Biochemist: The target is a SUI1 domain-containing protein from Pentapetalae: MVELDIQIPSAFDPFAEAEEFGRTGTKDYVHIRIQQRNGKKSLTTIQGLKQDLSADKILKCLKKEFCCNGNVVHDNELGKIIQLQGDQRKKVAHFLVDAGIVQKDQIKIHGF

The starting binder is an antibody Fv: VH: QVQLQESGPGLVKPSETLSLTCTVSGFLIIFKQLHWVRQAPGKGLEWLGVIIAGGKTDYNTPFTSRLTISVDTSKNQFSLKLSSVTAADTAVYYCARVLYEALGHWGQGTLVTVSS VL: EIVLTQSPDFQSVTPKEKVTITCRASQSIGNDLHWYQQKPDQSPKLLIKHASTLESGIPSRFSGSGSGTDFTLTINSLEAEDAATYYCQQLLGVRATFGQGTKLEIK

Here is the predicted structure of the unmutated complex.
Amino acid sequence: MVELDIQIPSAFDPFAEAEEFGRTGTKDYVHIRIQQRNGKKSLTTIQGLKQDLSADKILKCLKKEFCCNGNVVHDNELGKIIQLQGDQRKKVAHFLVDAGIVQKDQIKIHGF
Amino acid sequence: QVQLQESGPGLVKPSETLSLTCTVSGFLIIFKQLHWVRQAPGKGLEWLGVIIAGGKTDYNTPFTSRLTISVDTSKNQFSLKLSSVTAADTAVYYCARVLYEALGHWGQGTLVTVSS
Amino acid sequence: EIVLTQSPDFQSVTPKEKVTITCRASQSIGNDLHWYQQKPDQSPKLLIKHASTLESGIPSRFSGSGSGTDFTLTINSLEAEDAATYYCQQLLGVRATFGQGTKLEIK
């Protein structure tokens, strides 16, 4: 992972940061966040994927390739959010860039 | 292991359509960035085009009117069609996959000769 | 449109010598520059990605350097098996561009 030199904070809540932004209005960015859950593995979230892409199909592929659980949730303000069990932030970023879904400079990785 | 294999007719008549298929194994083709590259005998590598997530394509400018790249996720294959071929389209054709922003996996190549 | 210009086009070299191949981009591409080796009748093989990162399984005599517009592939102590054509390539977004190639032959 030579292209993603990012530090990860231990107690980060991506939904709290999303409330601070107040929207998905960081235009043209895909946000990848980490959430630490009490007594459980962390949760990786993916927000801001373009609407012409099926979040359910992307989730299915990610679950298979990363061998992890996951879900799609719908947020009235943030839209569709893909959730993956564990800290999958680096794997997700590489997947999305290699798939041509987003450009590297259009990804924001949070929780550092 | 990841493998890509090109297949199709080795001989195509001028003015007809060159049609090739890349069959992949070791990964699912859905949501992958997949390229076609060719090499005329004795010449360098020439990028033809790409298909990415959602079925979107981007073609090298000289080929925009003749080239179609498509994917069949049920067969784990993607394909190339090049219409109105001439002798100048004689080349070895390669399919390739992006991994970590570089073309990390290549097929073995298949020679297509355009001749009467 | 990015154009990659390699130099030299051809080089006849003696084993164990140091070989340098250059690639110049028509505009700055950061470190988005990759090197490939192609032996006769074989498909291209990734050697170096992102200007300087050696691909797994590639001998350490290969190295890459540069950023922006000027990039260099170096083969330290050439081996006979290194006779091949070498290509630089960039991948801006999803569009790829190859240099014209540098053919190395053994004297």
């Amino acid at each position: 992972m030579v292209e993603l030199d990012i530090q990860i904070p231990s107690a980060f809540d991506p939904f709290a940061e999303a409330e601070e932004f107040g929207r998905t209005g960081t235009k043209d960015y895909v946000h990848i966040r980490i959430q630490q859950r009490n007594g459980k593995k962390s949760l990786t979230t993916i927000q801001g994927l373009k609407q012409d892409l099926s979040a359910d199909k992307i989730l299915k592929c990610l679950k298979k390739e990363f061998c992890c659980n996951g879900n799609v949730v719908h947020d009235n303000e943030l839209g569709k959010i893909i959730q993956l069990q564990g800290d999958q932030r680096k794997k997700v970023a590489h997947f999305l860039v290699d798939a041509g879904i987003v450009q590297k400079d259009q990804i924001k990785i949070h929780g550092f | 292991q990841v493998q890509l294999q090109e297949s199709g007719p080795g001989l195509v008549k001028p003015s007809e359509t060159l049609s090739l298929t890349c069959t992949v194994s070791g990964f699912l083709i859905i949501f992958k960035q997949l390229h076609w590259v060719r090499q005329a005998p004795g010449k360098g590598l020439e990028w033809l085009g790409v298909i990415i997530a959602g079925g979107k394509t981007d073609y090298n400018t000289p080929f925009t009117s003749r080239l179609t790249i498509s994917v069949d996720t049920s067969k784990n294959q993607f394909s190339l069609k090049l219409s109105s071929v001439t002798a100048a389209d004689t080349a070895v054709y390669y399919c390739a996959r992006v991994l970590y922003e570089a073309l990390g996996h290549w097929g073995q190549g298949t020679l297509v000769t355009v001749s009467s | 449109e990015i154009v990659l210009t390699q130099s030299p086009d051809f080089q006849s070299v003696t084993p164990k010598e140091k070989v340098t191949i250059t690639c110049r981009a028509s505009q700055s591409i950061g470190n988005d520059l990759h090197w490939y080796q192609q032996k006769p009748d074989q498909s291209p093989k990734l050697l170096i990605k992102h200007a300087s990162t050696l691909e797994s399984g590639i001998p350490s005599r290969f190295s890459g350097s540069g950023s922006g517009t000027d990039f260099t592939l170096t083969i330290n102590s050439l081996e006979a098996e290194d006779a091949a054509t070498y290509y630089c390539q960039q991948l801006l977004g999803v569009r790829a561009t190859f240099g014209q190639g540098t053919k190395l032959e053994i004297k």

How does it sit, numbering the heavy chain (HC) and light chain (LC) each sequentially?

Structural biologist: Mainly through its HC loops. In CDR-H1, Phe31 rests against target Lys57, Ile58, Cys61 and Phe95, all helical residues, while HC Lys32 forms a salt bridge with target Glu65. CDR-H2 lies along target Ala99 to Ile101, and CDR-H3 gathers around target Asp98. All these structures and binding outcomes are predictions, with no experimental measurements behind them.

Biochemist: What comes of phenylalanine in place of LC Val94, in CDR-L3?

Structural biologist: It is predicted to bind better and becomes the baseline. Valine only grazes target Gly100, whereas phenylalanine packs against Gly100 and Gln103, probably because the ring reaches farther. HC Gln33 loses a backbone hydrogen bond to target Asp98.

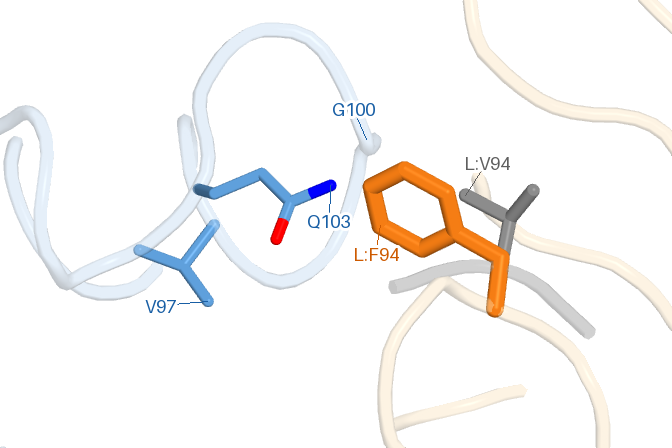
Phenylalanine (orange) in place of LC Val94 (gray), with target Val97, Gly100 and Gln103 (blue). In every panel, a dashed line is a polar contact in that particular model; only those that persist from model to model count as bonds in the text.

Biochemist: And glutamate in place of HC Ile30, in CDR-H1?

Structural biologist: Predicted affinity rises, so the mutation is kept. Isoleucine brushes target Cys61, and glutamate only brushes Lys57 and Cys61. The benefit may be indirect: HC Leu28 now meets target Cys61 and HC Arg97 pairs with target Glu65, although LC Phe94 leaves target Gln103.

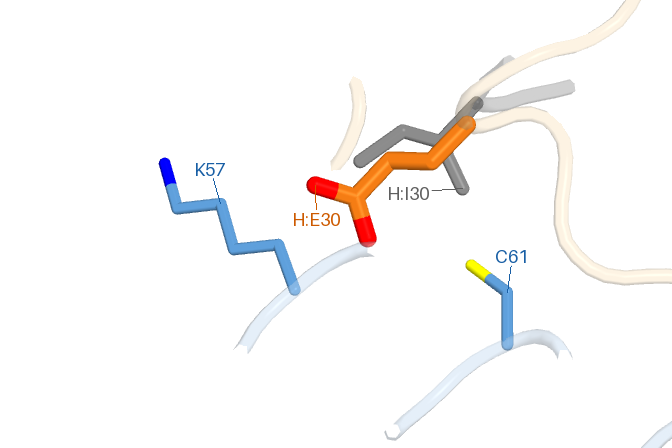
Glutamate in place of HC Ile30, with target Lys57 and Cys61.

Biochemist: What about serine in place of HC Tyr100, in CDR-H3?

Structural biologist: A predicted loss, so tyrosine stays. The backbone hydrogen bond to target Asp98 survives, but packing against target His94 disappears. Serine seems too small to supply that surface.

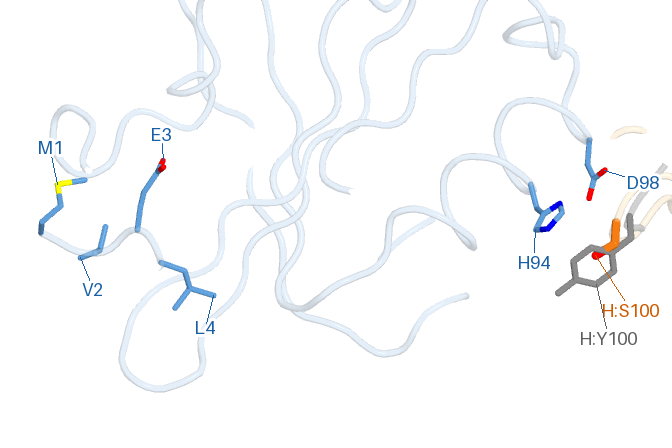
Serine in place of HC Tyr100, with target His94 and Asp98.

Biochemist: And histidine in place of HC Tyr100?

Structural biologist: Predicted binding is about the same, and the baseline stands. Histidine preserves both the packing against target His94 and the backbone bond to Asp98, suggesting that another flat ring can do tyrosine's job.

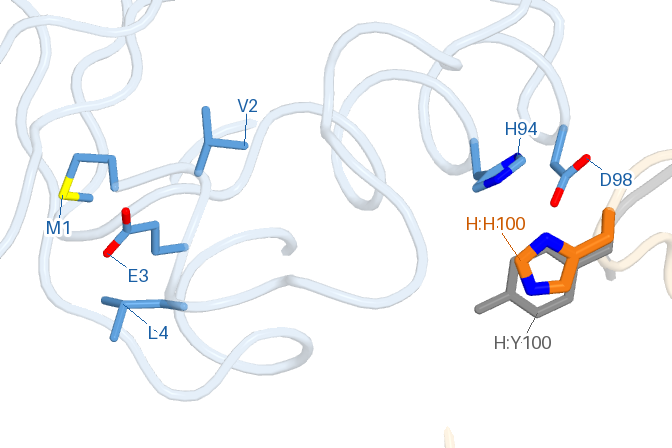
Histidine in place of HC Tyr100, with target His94 and Asp98.

Biochemist: The next step pairs phenylalanine in place of HC Arg97 with arginine in place of HC Tyr100. How does it fare?

Structural biologist: The pair is predicted to bind worse and is dropped. Phenylalanine cannot keep the salt bridge to target Glu65, and arginine holds the backbone bond to target Asp98 but loses His94. Contacts in CDR-H1 also rearrange. Either mutation could be responsible.

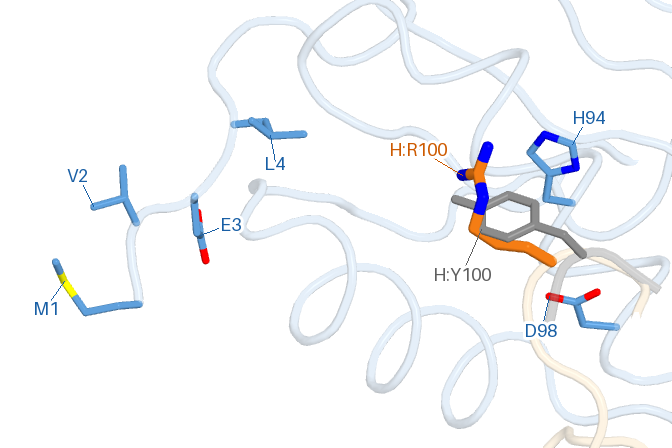
Arginine in place of HC Tyr100, with target His94 and Asp98.

Biochemist: What does methionine do in place of LC Phe94?

Structural biologist: It is predicted to diminish binding, so phenylalanine remains. Methionine merely skims target Gly100, and HC Ala53 loses its packing against target Ala99. Glycine leaves the backbone exposed, and a flat ring may cover it better than methionine or valine can.

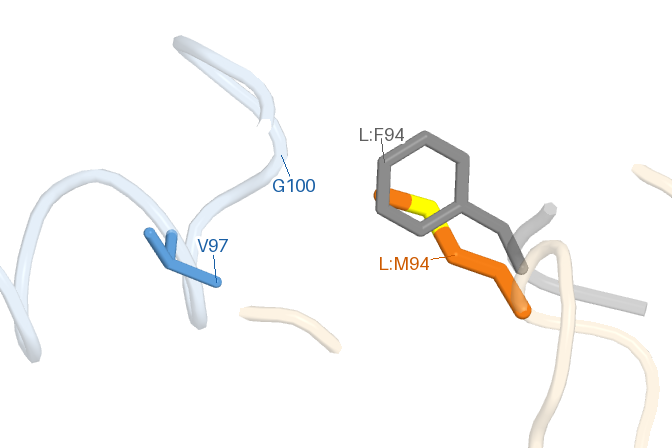
Methionine in place of LC Phe94, with target Val97 and Gly100.

Biochemist: And leucine in place of HC Ile52, in CDR-H2?

Structural biologist: Predicted affinity falls, and isoleucine stays. In this baseline isoleucine has only a glancing contact with target Ala99 and Gly100, as does leucine, so local contacts don't explain it. Elsewhere some contacts form, but HC Leu28, Phe31 and Arg97 lose target Cys61, Ile101 and Glu65, respectively.

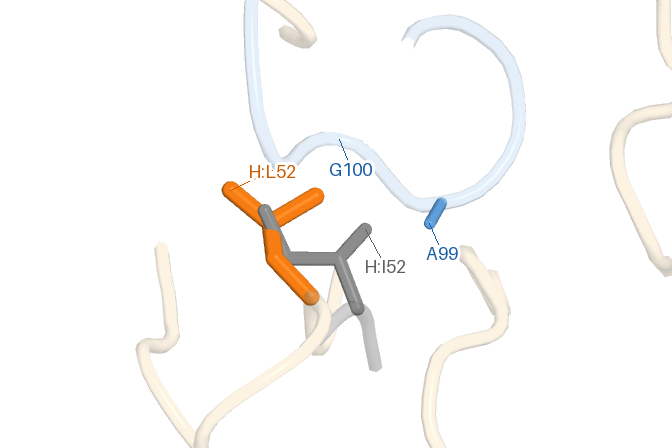
Leucine in place of HC Ile52, with target Ala99 and Gly100.

Biochemist: How about tryptophan in place of HC Leu99, in CDR-H3?

Structural biologist: Predicted affinity holds level, and the mutation is not kept. Both residues hardly reach target Asp98, so the extra bulk adds no packing.

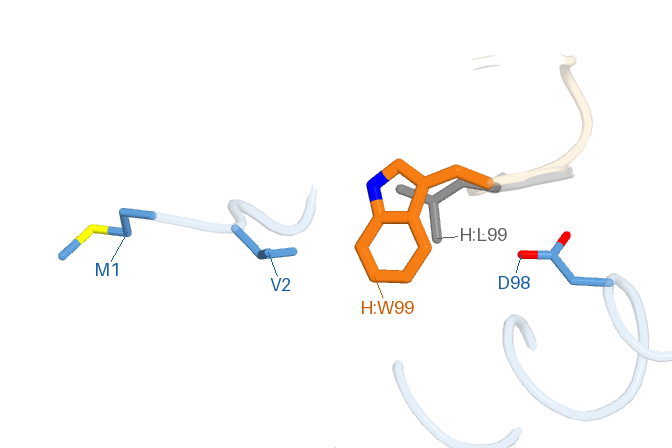
Tryptophan in place of HC Leu99, with target Met1, Val2 and Asp98.

Biochemist: What follows from histidine in place of HC Lys32?

Structural biologist: A large predicted loss, so lysine stays. Its salt bridge to target Glu65 gives way to faint contacts with Glu65, Asp98 and Ala99, and HC Arg97 loses its bridge to Glu65 too. Shorter and mostly uncharged, histidine is probably a poor partner for that carboxylate. Bridges gained from HC Glu30 to target Lys57 and from HC Lys56 to target Asp52 do not compensate.

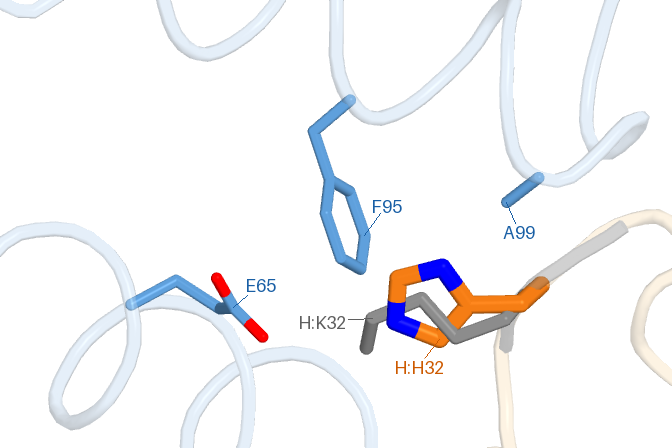
Histidine in place of HC Lys32, with target Glu65, Phe95 and Ala99.

Biochemist: And serine in place of HC Leu28, in CDR-H1?

Structural biologist: It is predicted to bind about as well, leaving the baseline unchanged. Leucine's packing against target Cys61 and Lys64 vanishes, as does the bridge from HC Arg97 to target Glu65. The binder shifts and HC Glu30 settles against target Cys61, which may offset those losses.

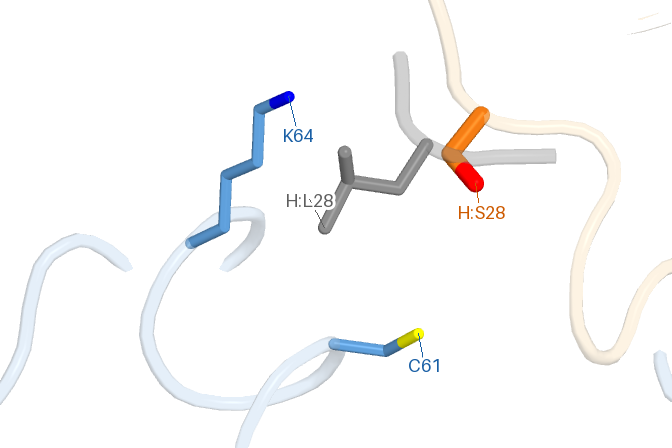
Serine in place of HC Leu28, with target Cys61 and Lys64.

Biochemist: What about valine in place of HC Ile52?

Structural biologist: That is predicted to bind worse and is set aside. Valine sits more snugly against target Gly100, yet HC Leu28 loses target Cys61 and HC Phe31 loses target Ile101. A closer local fit need not improve the whole interface.

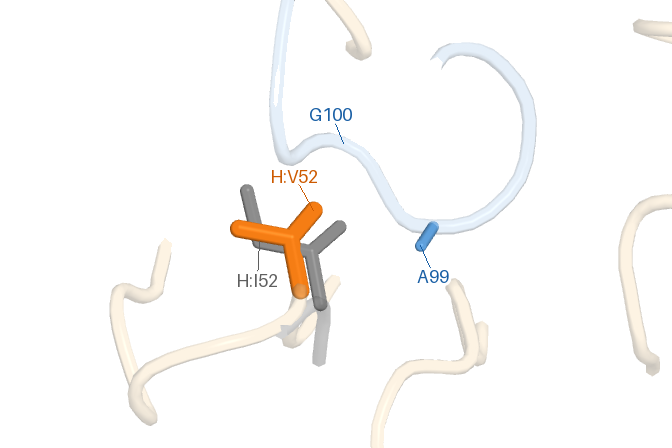
Valine in place of HC Ile52, with target Ala99 and Gly100.

Biochemist: How does a step fare with arginine in place of HC Phe31 and isoleucine in place of LC Thr53, in CDR-L2?

Structural biologist: Predicted affinity falls sharply, and neither is kept. The binder can no longer be placed reliably, so its new contacts are unknown. In the baseline, HC Phe31 nestles among target Lys57, Ile58, Cys61, Phe95 and Ile101, while LC Thr53 makes no lasting contact. A charge in that largely hydrophobic patch is the likelier cause, though the mutations are not separated.

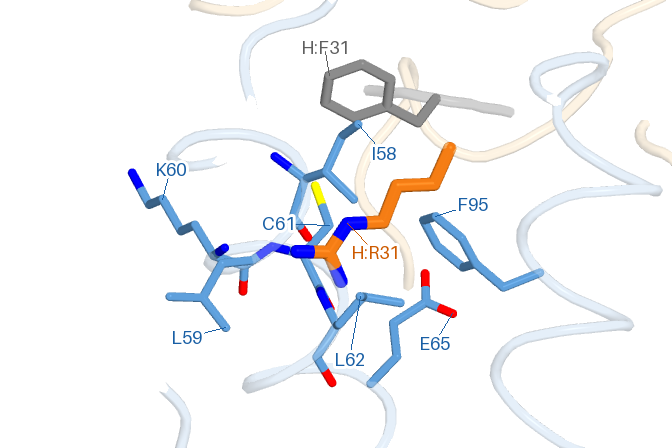
Arginine in place of HC Phe31, laid onto the earlier design's pose, with target Ile58, Cys61 and Phe95.

Biochemist: And histidine in place of HC Leu99?

Structural biologist: No real change in predicted binding, so leucine stays. The binder repositions, and histidine lightly touches target Glu65 as well as Asp98, without engaging either firmly.

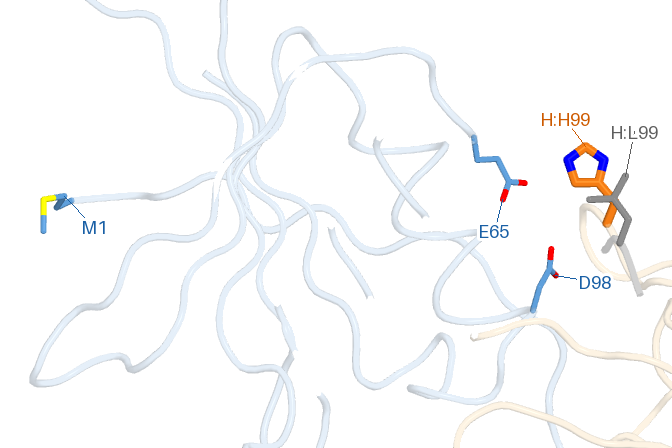
Histidine in place of HC Leu99, with target Met1, Glu65 and Asp98.

Biochemist: What happens with arginine in place of HC Glu101, in CDR-H3?

Structural biologist: Predicted affinity is roughly unchanged, and the baseline holds. Reversing the charge removes the salt bridge to target Lys104 and packing against Val97 and Lys104, while the backbone bond to Asp98 persists in a shifted pose. That bridge appears dispensable.

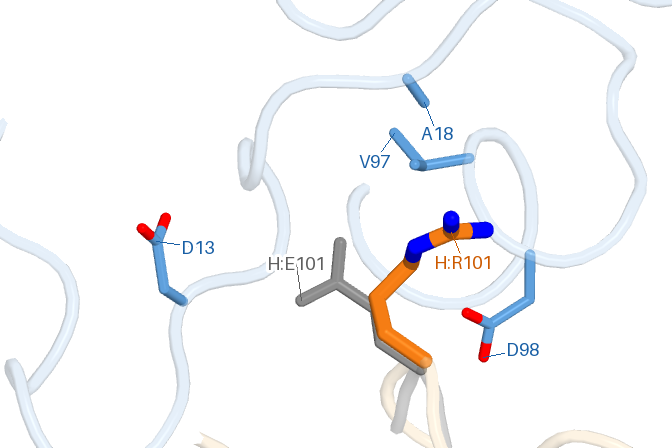
Arginine in place of HC Glu101, with the old binder laid onto the new pose and target Asp13, Ala18, Val97 and Asp98.

Biochemist: What of valine in place of HC Ile29, in CDR-H1, together with tyrosine in place of HC Leu99?

Structural biologist: Together they are predicted to boost binding, and both enter the baseline. Neither residue at HC position 29 steadily contacts the target, and tyrosine, like leucine, only grazes target Asp98. The contacts don't explain the result, and neither mutation can take the credit alone.

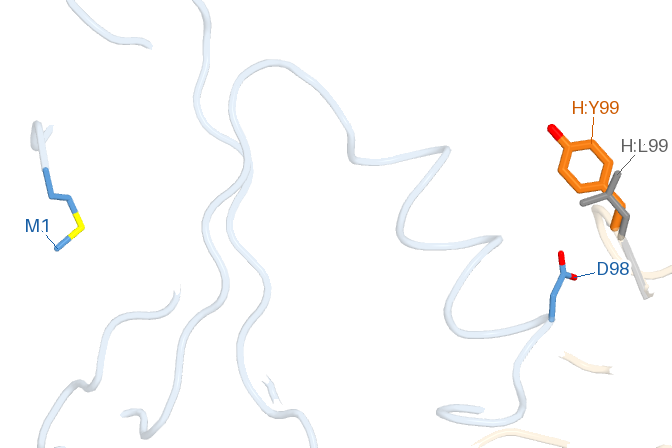
Tyrosine in place of HC Leu99, with target Met1 and Asp98.

Biochemist: On this baseline, what does valine do in place of HC Ile52?

Structural biologist: Again a predicted loss, so isoleucine is retained. Both residues just brush target Ala99, leaving the cause unclear.

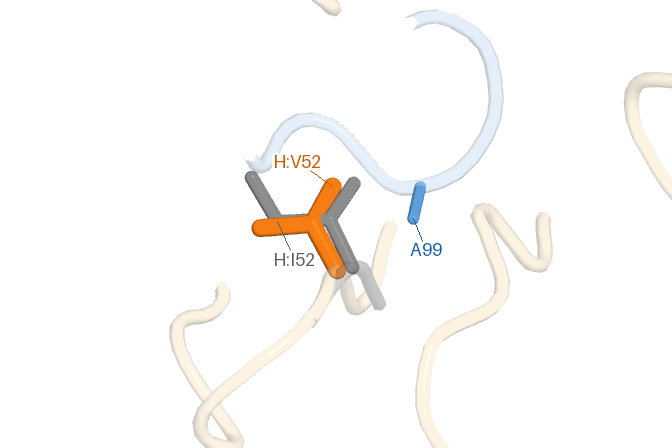
Valine in place of HC Ile52, with target Ala99.

Biochemist: Which design comes out best?

Structural biologist: The one carrying LC Phe94 with HC Val29, Glu30 and Tyr99: VH: QVQLQESGPGLVKPSETLSLTCTVSGFLVEFKQLHWVRQAPGKGLEWLGVIIAGGKTDYNTPFTSRLTISVDTSKNQFSLKLSSVTAADTAVYYCARVYYEALGHWGQGTLVTVSS VL: EIVLTQSPDFQSVTPKEKVTITCRASQSIGNDLHWYQQKPDQSPKLLIKHASTLESGIPSRFSGSGSGTDFTLTINSLEAEDAATYYCQQLLGFRATFGQGTKLEIK

It is predicted to bind far better than the start, with a confidently modelled interface.

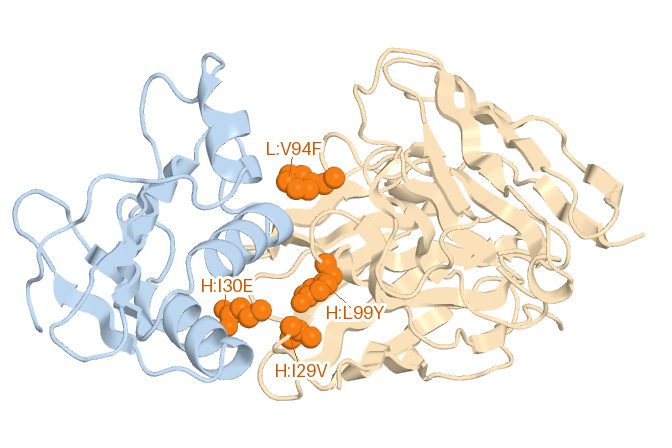
The whole final complex, with the target pale blue, the binder pale orange and side chains that differ from the start as orange spheres.

Biochemist: So what does this target want from a binder?

Structural biologist: The predictions favor lysine at HC position 32 for target Glu65, and rings elsewhere: HC Phe31 on the hydrophobic helical patch, tyrosine or histidine at HC position 100 against target His94, and LC Phe94 over target Gly100. Hydrogen bonds involving backbone tie HC Gln33, Tyr100 and Glu101 to target Asp98, and HC Ala53 to target Ala99.

They also favor HC Glu30, Ile52 and the Val29 and Tyr99 pair, for less evident reasons, while HC positions 28, 99 and 101 tolerate some variety. They argue against removing the rings, weakening the positive charge at HC position 32, swapping HC Ile52 for even its close relatives and, probably, putting a charge at HC position 31.